# Designing a minibinder against NusB

The target is the transcription antitermination protein NusB.

Target sequence: MTTENNKPPVKTANQRGAARLAAVQALYQMDIGGTGVLEVVAEYETHRLGQEIDGETYLKADASWFRSIVAGVVRDQTKIDPLIRQALQDDWSLARVDSTVRAILRAGTFELLERKDVPIAVIVTEYVEIAHAFFQEDEPKLVNAVLDRIAKQVRVPAVK

Starting binder sequence: MDLDDFEGLTLEEKIERLRFALGILGNVAQTTDDEEAYRSARRKFIEYFKEYARLHEEEKRRRQ

Co-folded model of the target and the binder:
């Protein structure tokens, strides 16, 4: 439990977490597999159409969240990637980090830049938790350090 | 889709099948009200994402 007074319901928190995870996978797929943003979004839309007839908006909030991250990273990559590269310092190349780590960093950086309504701690925690799902060694620590450094650059701390 | 059904598929066919499954699981995780369905879909999504990444690394290695 965080210190927030109006934490989202479990359903909303789950939906946002799932949207973040899906966005990381989509960005990975685009980066490594060469799939375009329109194709990736269309793949997710196919299941929505097959599942819901009168509720095209049943994913309204979280589908918008997913699309916002994916399209936003693509649109703003010329701003996002330099921030990541700078936060990696001279010890690491963005091109040499694991492709899943790169996708996590891109999505997290987008949220730090564009989701000022979301506390820094929430964004960093969410993407570090995604990194923990895939990696058991140094990668989650790298994600934490890089996103913390970017947050200090682009955000005023949300609390205190 | 089940990872046990991959026998006899080419690398490209496996990758395509995983992309489709990831789309389904991602939508379930994003839309369900059922906590058990959420946890199951998320767990499977992560499992399939790992395999998707592994297969792409295998493809890259074969090009060397």
């Amino acid at each position: 439990m965080t210190t927030e007074n109006n934490k989202p319901p479990v359903k909303t928190a789950n939906q946002r977490g799932a949207a973040r995870l899906a966005a990381v996978q989509a960005l990975y797929q685009m980066d490594i597999g060469g799939t375009g943003v329109l194709e990736v979004v269309a793949e997710y839309e196919t299941h929505r159409l097959g599942q819901e007839i009168d509720g095209e908006t049943y994913l309204k909030a979280d589908a918008s969240w997913f699309r916002s991250i994916v399209a936003g990273v693509v649109r703003d990559q010329t701003k996002i990637d330099p921030l990541i590269r700078q936060a990696l310092q001279d010890d690491w190349s963005l091109a040499r980090v694991d492709s899943t780590v790169r996708a996590i960093l891109r999505a997290g950086t987008f949220e730090l830049l564009e989701r000022k309504d979301v506390p820094i701690a929430v964004i960093v925690t969410e993407y570090v938790e995604i990194a923990h799902a895939f990696f058991q060694e140094d990668e989650p620590k790298l994600v934490n350090a890089v996103l913390d450094r970017i947050a200090k650059q682009v955000r005023v701390p949300a609390v205190k | 889709m089940d990872l046990d059904d991959f026998e006899g598929l080419t690398l490209e066919e496996k990758i395509e099948r995983l992309r489709f499954a990831l789309g389904i699981l991602g939508n379930v995780a994003q839309t369900t009200d059922d906590e058990e369905a959420y946890r199951s879909a998320r767990r499977k999504f992560i499992e399939y994402f790992k395999e998707y990444a592994r297969l792409h690394e295998e493809e890259k290695r074969r090009r060397q």

All structures and effects on binding described here come from computational prediction, not from laboratory measurement.

## 1. What do R19Y, F45M and A53L do to the binder?

Predicted binding is much weaker than for the starting design, which remains the reference. On the binder's first helix, Y19 gives up arginine's salt bridges to target E39 and E43. On the second, M45 loses phenylalanine's contact with target Q25. These losses may outweigh the contact L53 adds with target T100.

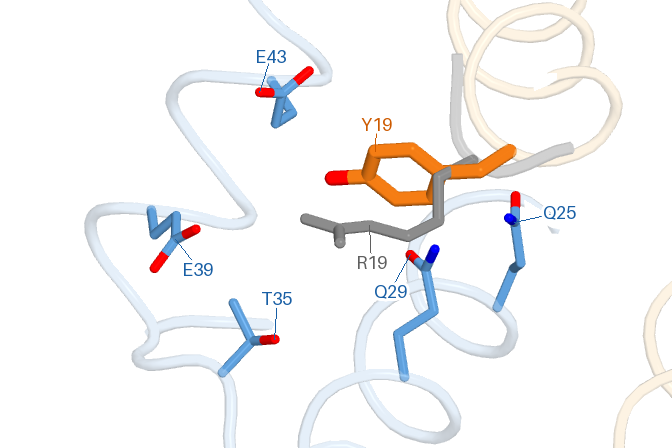
R19Y near target Q29, E39 and E43, with the old side chain gray, the new one orange and target residues blue. Throughout, dashed lines are the polar contacts of just the one model drawn; some don't hold up in repeat predictions, and the text doesn't count them.

## 2. How does the binder fare with E35A and K50H?

The predicted effect is strongly negative. Each mutation removes a hydrogen bond from the second helix: A35 cannot bond to target N14, and H50, though still against target F134, loses lysine's bond to the backbone of target A133. Either loss could matter.

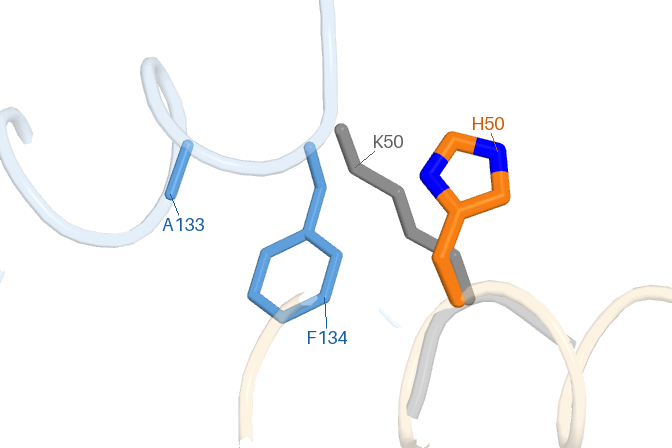
K50H beside target A133 and F134.

## 3. What happens with N27L, Y38D and H56I?

This variant is predicted to diminish binding sharply. L27 trades target H47 for R48, and I56 keeps its contact with target I32. The short, charged D38 only grazes target N14, which the tyrosine ring lay against, and binder E35 loses its bond to that residue too. New backbone hydrogen bonds to target Q15 apparently do not compensate.

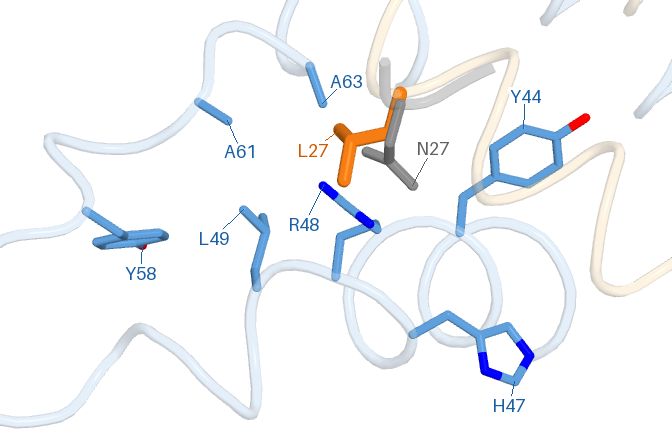
N27L among target Y44, H47 and R48.

## 4. What comes of Y38Q, I46T and Y52Q?

They are expected to hurt binding. Both glutamines form hydrogen bonds, Q38 to the backbone of target N14 and Q52 to target Q25 and Q29. However, the smaller, polar T46 hardly reaches target L21, A133 and F134. Losing isoleucine's fit in that hydrophobic patch may cost more than the new bonds return.

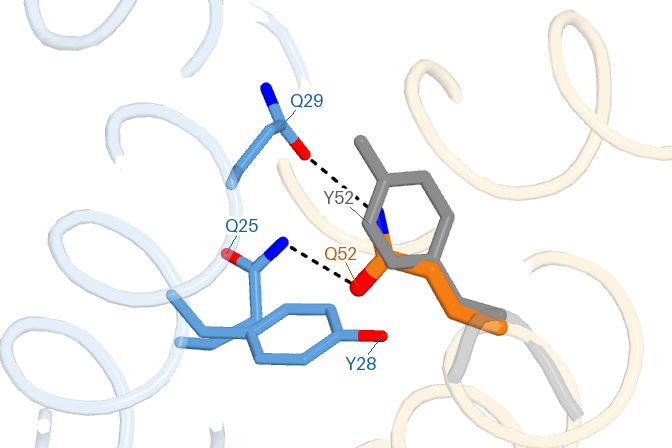
Y52Q with target Q25, Y28 and Q29.

## 5. What is the effect of Y38L and R42E?

Predicted binding is far weaker. L38 rests against target N14 and Q15, and E42 bonds to the backbone of target A18. Nearby, binder D33 leaves target K11 and binder E35 loses its bond to target N14, so the new contacts may come at the expense of the original fit.

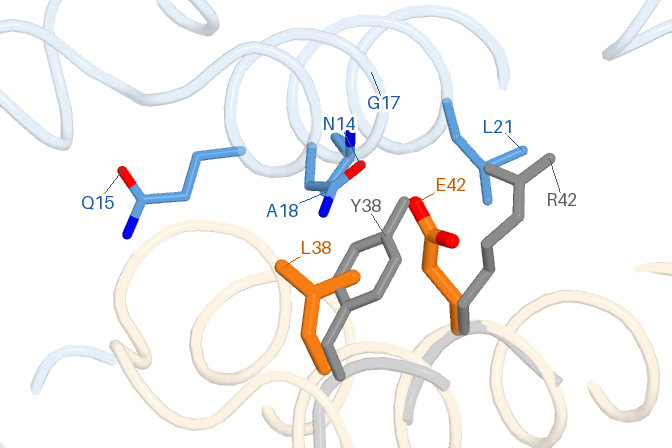
R42E and Y38L near target N14, Q15, A18 and L21.

## 6. How do L22P, D33N and I46V change things?

Their predicted effect is large and negative. P22 adds contacts with target Y44 and R48, but proline tends to distort a helix, and binder R19 loses target Q29 and E43. In the binder's loop, neutral N33 scarcely meets target K11, while the shorter V46 no longer reaches target L21.

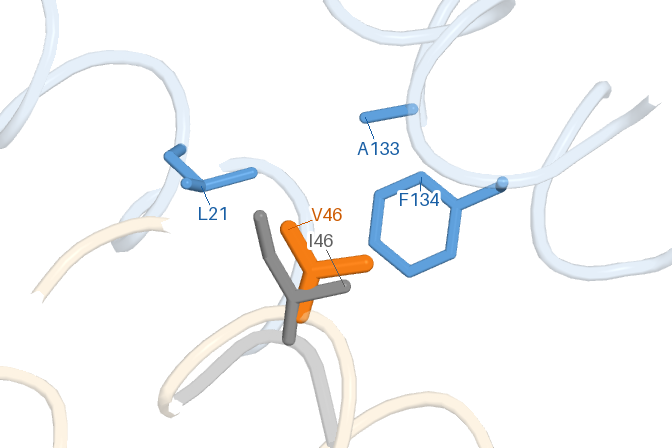
I46V facing target L21, A133 and F134.

## 7. What follows from T31S, I46V and F49N?

They are expected to hurt binding badly, and the binder cannot be placed reliably. All three shrink a contacting side chain. In the reference, T31 meets target Y58 and L59, I46 covers the hydrophobic patch, and F49 spans target V24, Q25, Y28 and F134. A small, polar asparagine is probably a poor substitute for that ring.

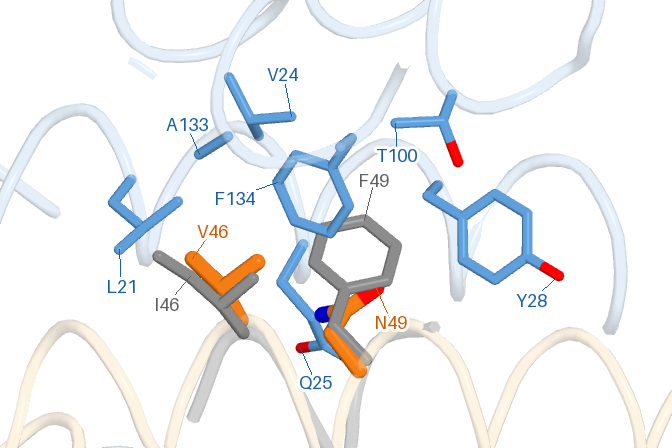
F49N and I46V with target L21, V24, Y28 and F134.

## 8. What about I46T with Y52K?

Predicted binding is again much weaker, with no dependable model of the complex. I46T also appeared in variant 4, where the decline was milder. Lysine may replace tyrosine against target Y28 and Q29 less well than glutamine does, although the variants also differ at binder position 38.

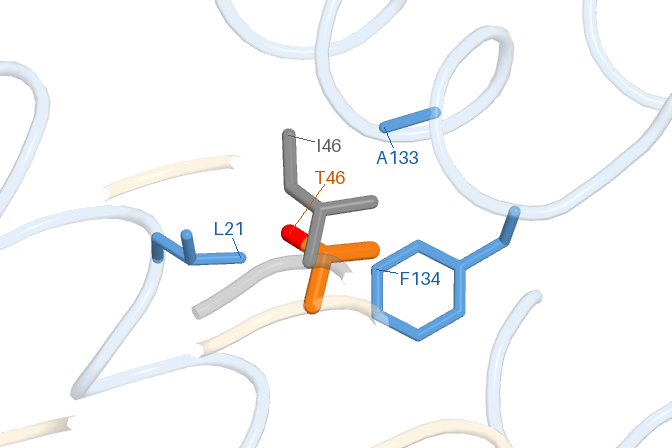
I46T next to target L21, A133 and F134.

## 9. Where do N27I and Q30M lead?

Predicted binding is about the same, so neither is kept. On the first helix, I27 retains target H47 and adds Y44, while M30 extends glutamine's contacts with target A18 and A19 to A22 and F66. The broader packing does not explain the flat result.

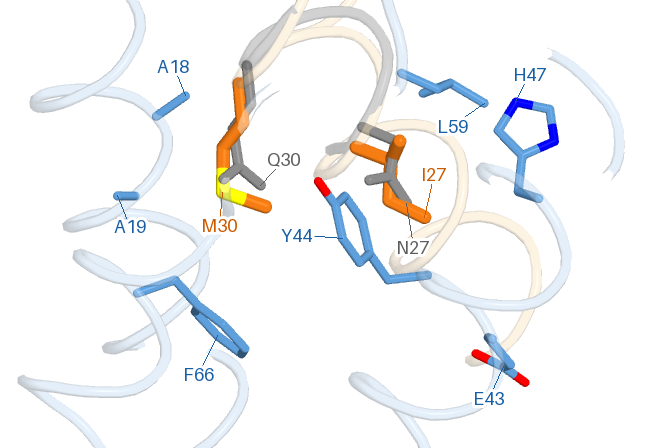
Q30M and N27I near target A18, A19, Y44, H47 and F66.

## 10. How do N27Y, I46F and F49L perform?

They are predicted to diminish binding greatly, and the binder's position becomes uncertain. Positions 46 and 49 both stay hydrophobic, which hints that shape matters around target F134. The bulkier Y27 could instead be crowding the region near target H47.

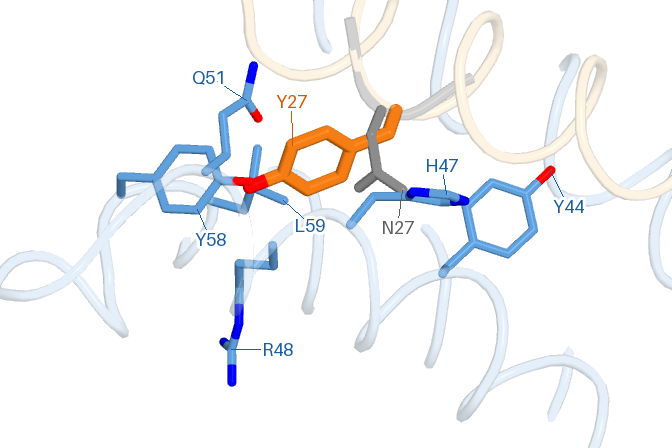
N27Y near target Y44, H47 and R48, with the variant overlaid on the reference pose.

## 11. What do T31V, Y38Q and H56Y bring?

The predicted effect is negative. All three form hydrogen bonds: the V31 backbone to target Q15, Q38 to target N14, and Y56 to the backbone of target I32. Yet position 31 leaves target Y58 and L59, binder Y52 leaves target Q29, and binder E35 loses its bond to target N14. The exchange appears unfavorable.

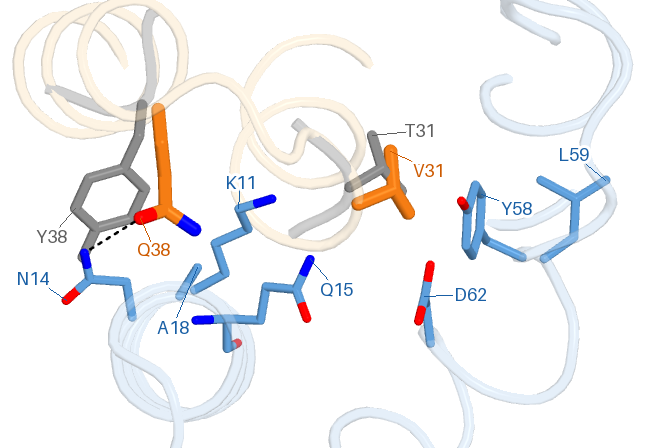
T31V and Y38Q with target N14, Q15, Y58, L59 and D62.

## 12. What happens with Q30M and A53R?

Predicted binding is stronger, and this variant becomes the reference. M30 again reaches target A22 and F66. Where alanine met only target Y28, R53 also lies along T100, F134 and F135, hydrogen-bonds to T100 and forms a salt bridge with target D98. Arginine's long stem and charged tip seem suited to this mixed surface. Variant 9 hints that R53 contributes more than M30, but neither is tested alone.

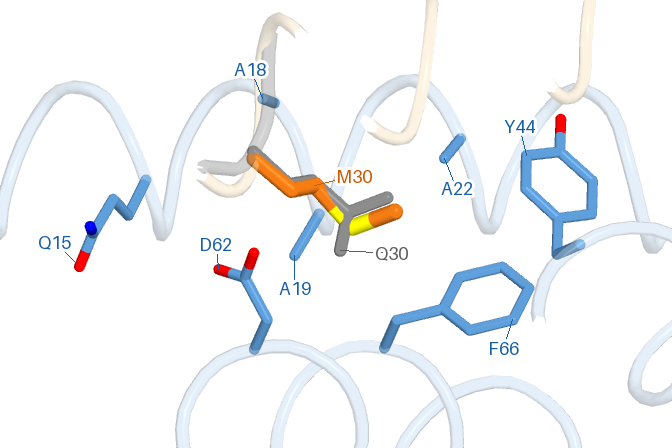
Q30M among target A18, A19, A22 and F66.

## 13. How does the reference respond to R19L and E35A?

Predicted binding is essentially unchanged, and the reference stands. L19 keeps target Q29 but loses both salt bridges, and A35 loses the bond to target N14. These polar contacts seem dispensable here. That points toward K50H as the larger problem in variant 2, though the reference was different then.

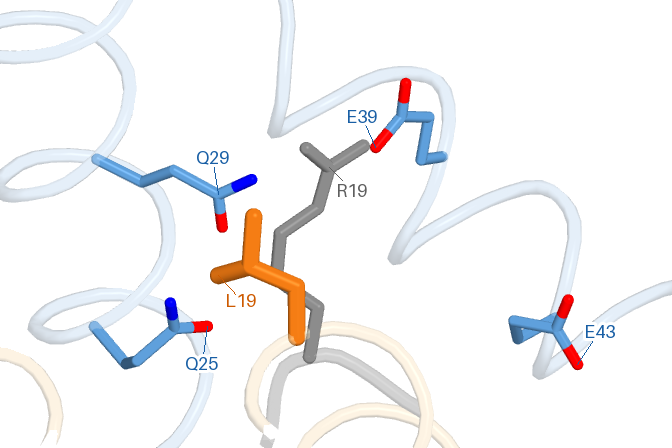
R19L beside target Q29, E39 and E43.

## 14. What results from A29R, F45D and I46R?

They are expected to hurt binding severely, and no trustworthy placement emerges. F45 and I46 both sit against target L21, where burying charged replacements would probably be costly. R29 also puts a long side chain where alanine just brushed target N14, Q15 and A18.

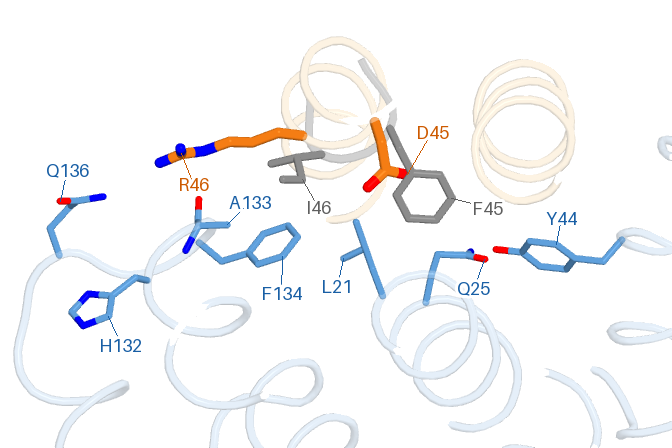
F45D and I46R near target L21, Q25, A133 and F134, with the variant superposed on the reference pose.

## 15. What do L3V, I15K and I24E do?

They are predicted to boost binding, and all three carry into a new reference. Positions 3 and 15 have no lasting target contact before or after, E24 meets target H47 as isoleucine did, and binder R19 loses its salt bridge to target E39. The contacts do not explain the gain, though a more polar surface may suit the binder's first helix.

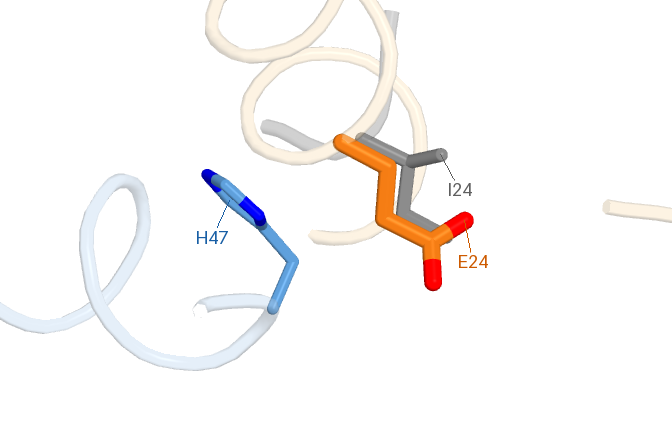
I24E against target H47.

## 16. What is the outcome of G26I and R53A?

Predicted binding is weaker. A53 retains only target Y28, giving up the salt bridge, hydrogen bond and wider packing of arginine. I26 reaches target A18, A22 and Y44, but binder M30 and F45 both lose target A22. The result fits a useful role for R53, although crowding by I26 could contribute.

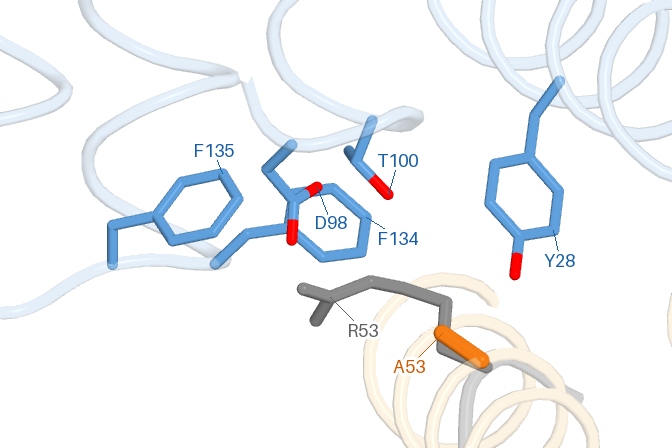
R53A with target Y28, D98, T100, F134 and F135.

## 17. How do L22Y and E35W fare?

Their predicted effect is strongly negative. Y22 leaves target Q25 for A18, A22, Y44 and R48 and bonds to target D62, while W35 loses the bond to target N14. The binder shifts, pulling its E24 and N27 off target H47. The larger rings may not fit the original arrangement.

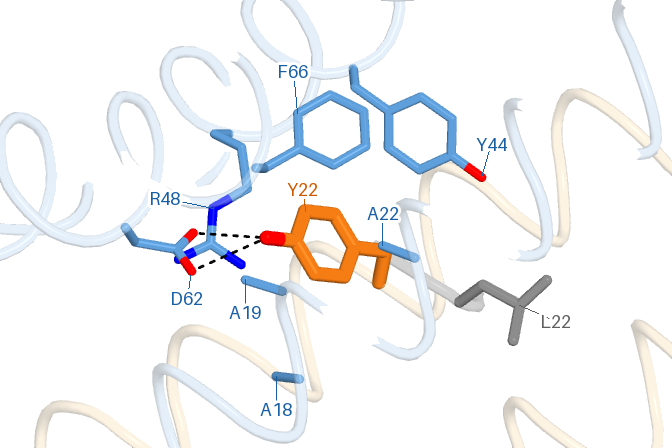
L22Y near target A22, Y44, R48 and D62, with the old binder overlaid on the new pose.

## 18. What comes of E35Y and F45W?

Predicted binding is far weaker. Y35 only skims target K11 and N14. W45 bonds to target Q25 and gains A18 but loses Y44, while binder E24, M30 and F49 lose target H47, F66 and V24, respectively. Tryptophan may be too bulky here and disturb its neighbors.

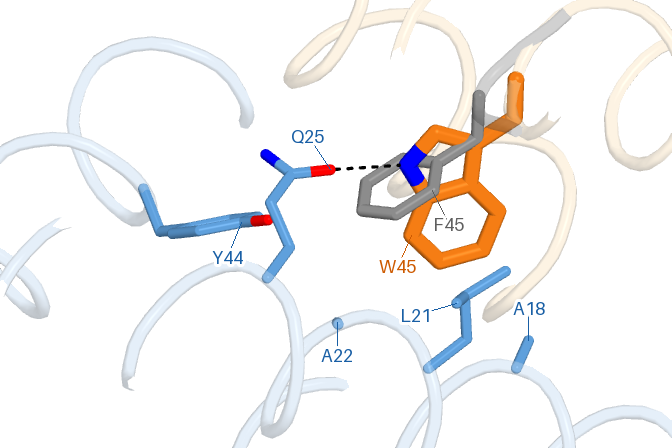
F45W among target L21, A22, Q25 and Y44.

## What does NusB want from a binder?

The best design overall is variant 15, which carries L3V, I15K, I24E, Q30M and A53R and has a confidently predicted interface.

Final binder sequence: MDVDDFEGLTLEEKKERLRFALGELGNVAMTTDDEEAYRSARRKFIEYFKEYRRLHEEEKRRRQ

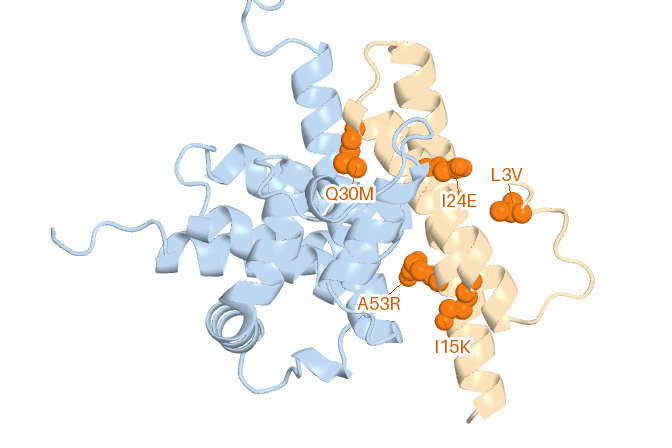
The final complex, with the target pale blue, the binder pale orange and side chains that differ from the start as orange spheres.

The predictions favor a hydrophobic core on the binder's second helix: F45 against target L21, A22 and Y44, I46 against target L21, A133 and F134, and F49 against target V24, Y28 and F134. Every variant altering these residues has weaker predicted binding, though always alongside other mutations.

Around that core, they favor long, positive side chains, with K50 reaching the target A133 backbone and R53 reaching target D98 and T100. They also favor keeping the binder's tyrosines, Y38 by target N14 and Y52 by target Y28 and Q29. On the first helix, flexible, nonpolar M30 fits between target A19, A22 and F66. The polar contacts of binder R19 and E35 look more negotiable.

The predictions argue against shrinking, enlarging or charging the core residues, against proline or tyrosine at binder position 22, and against trading established packing for extra hydrogen bonds.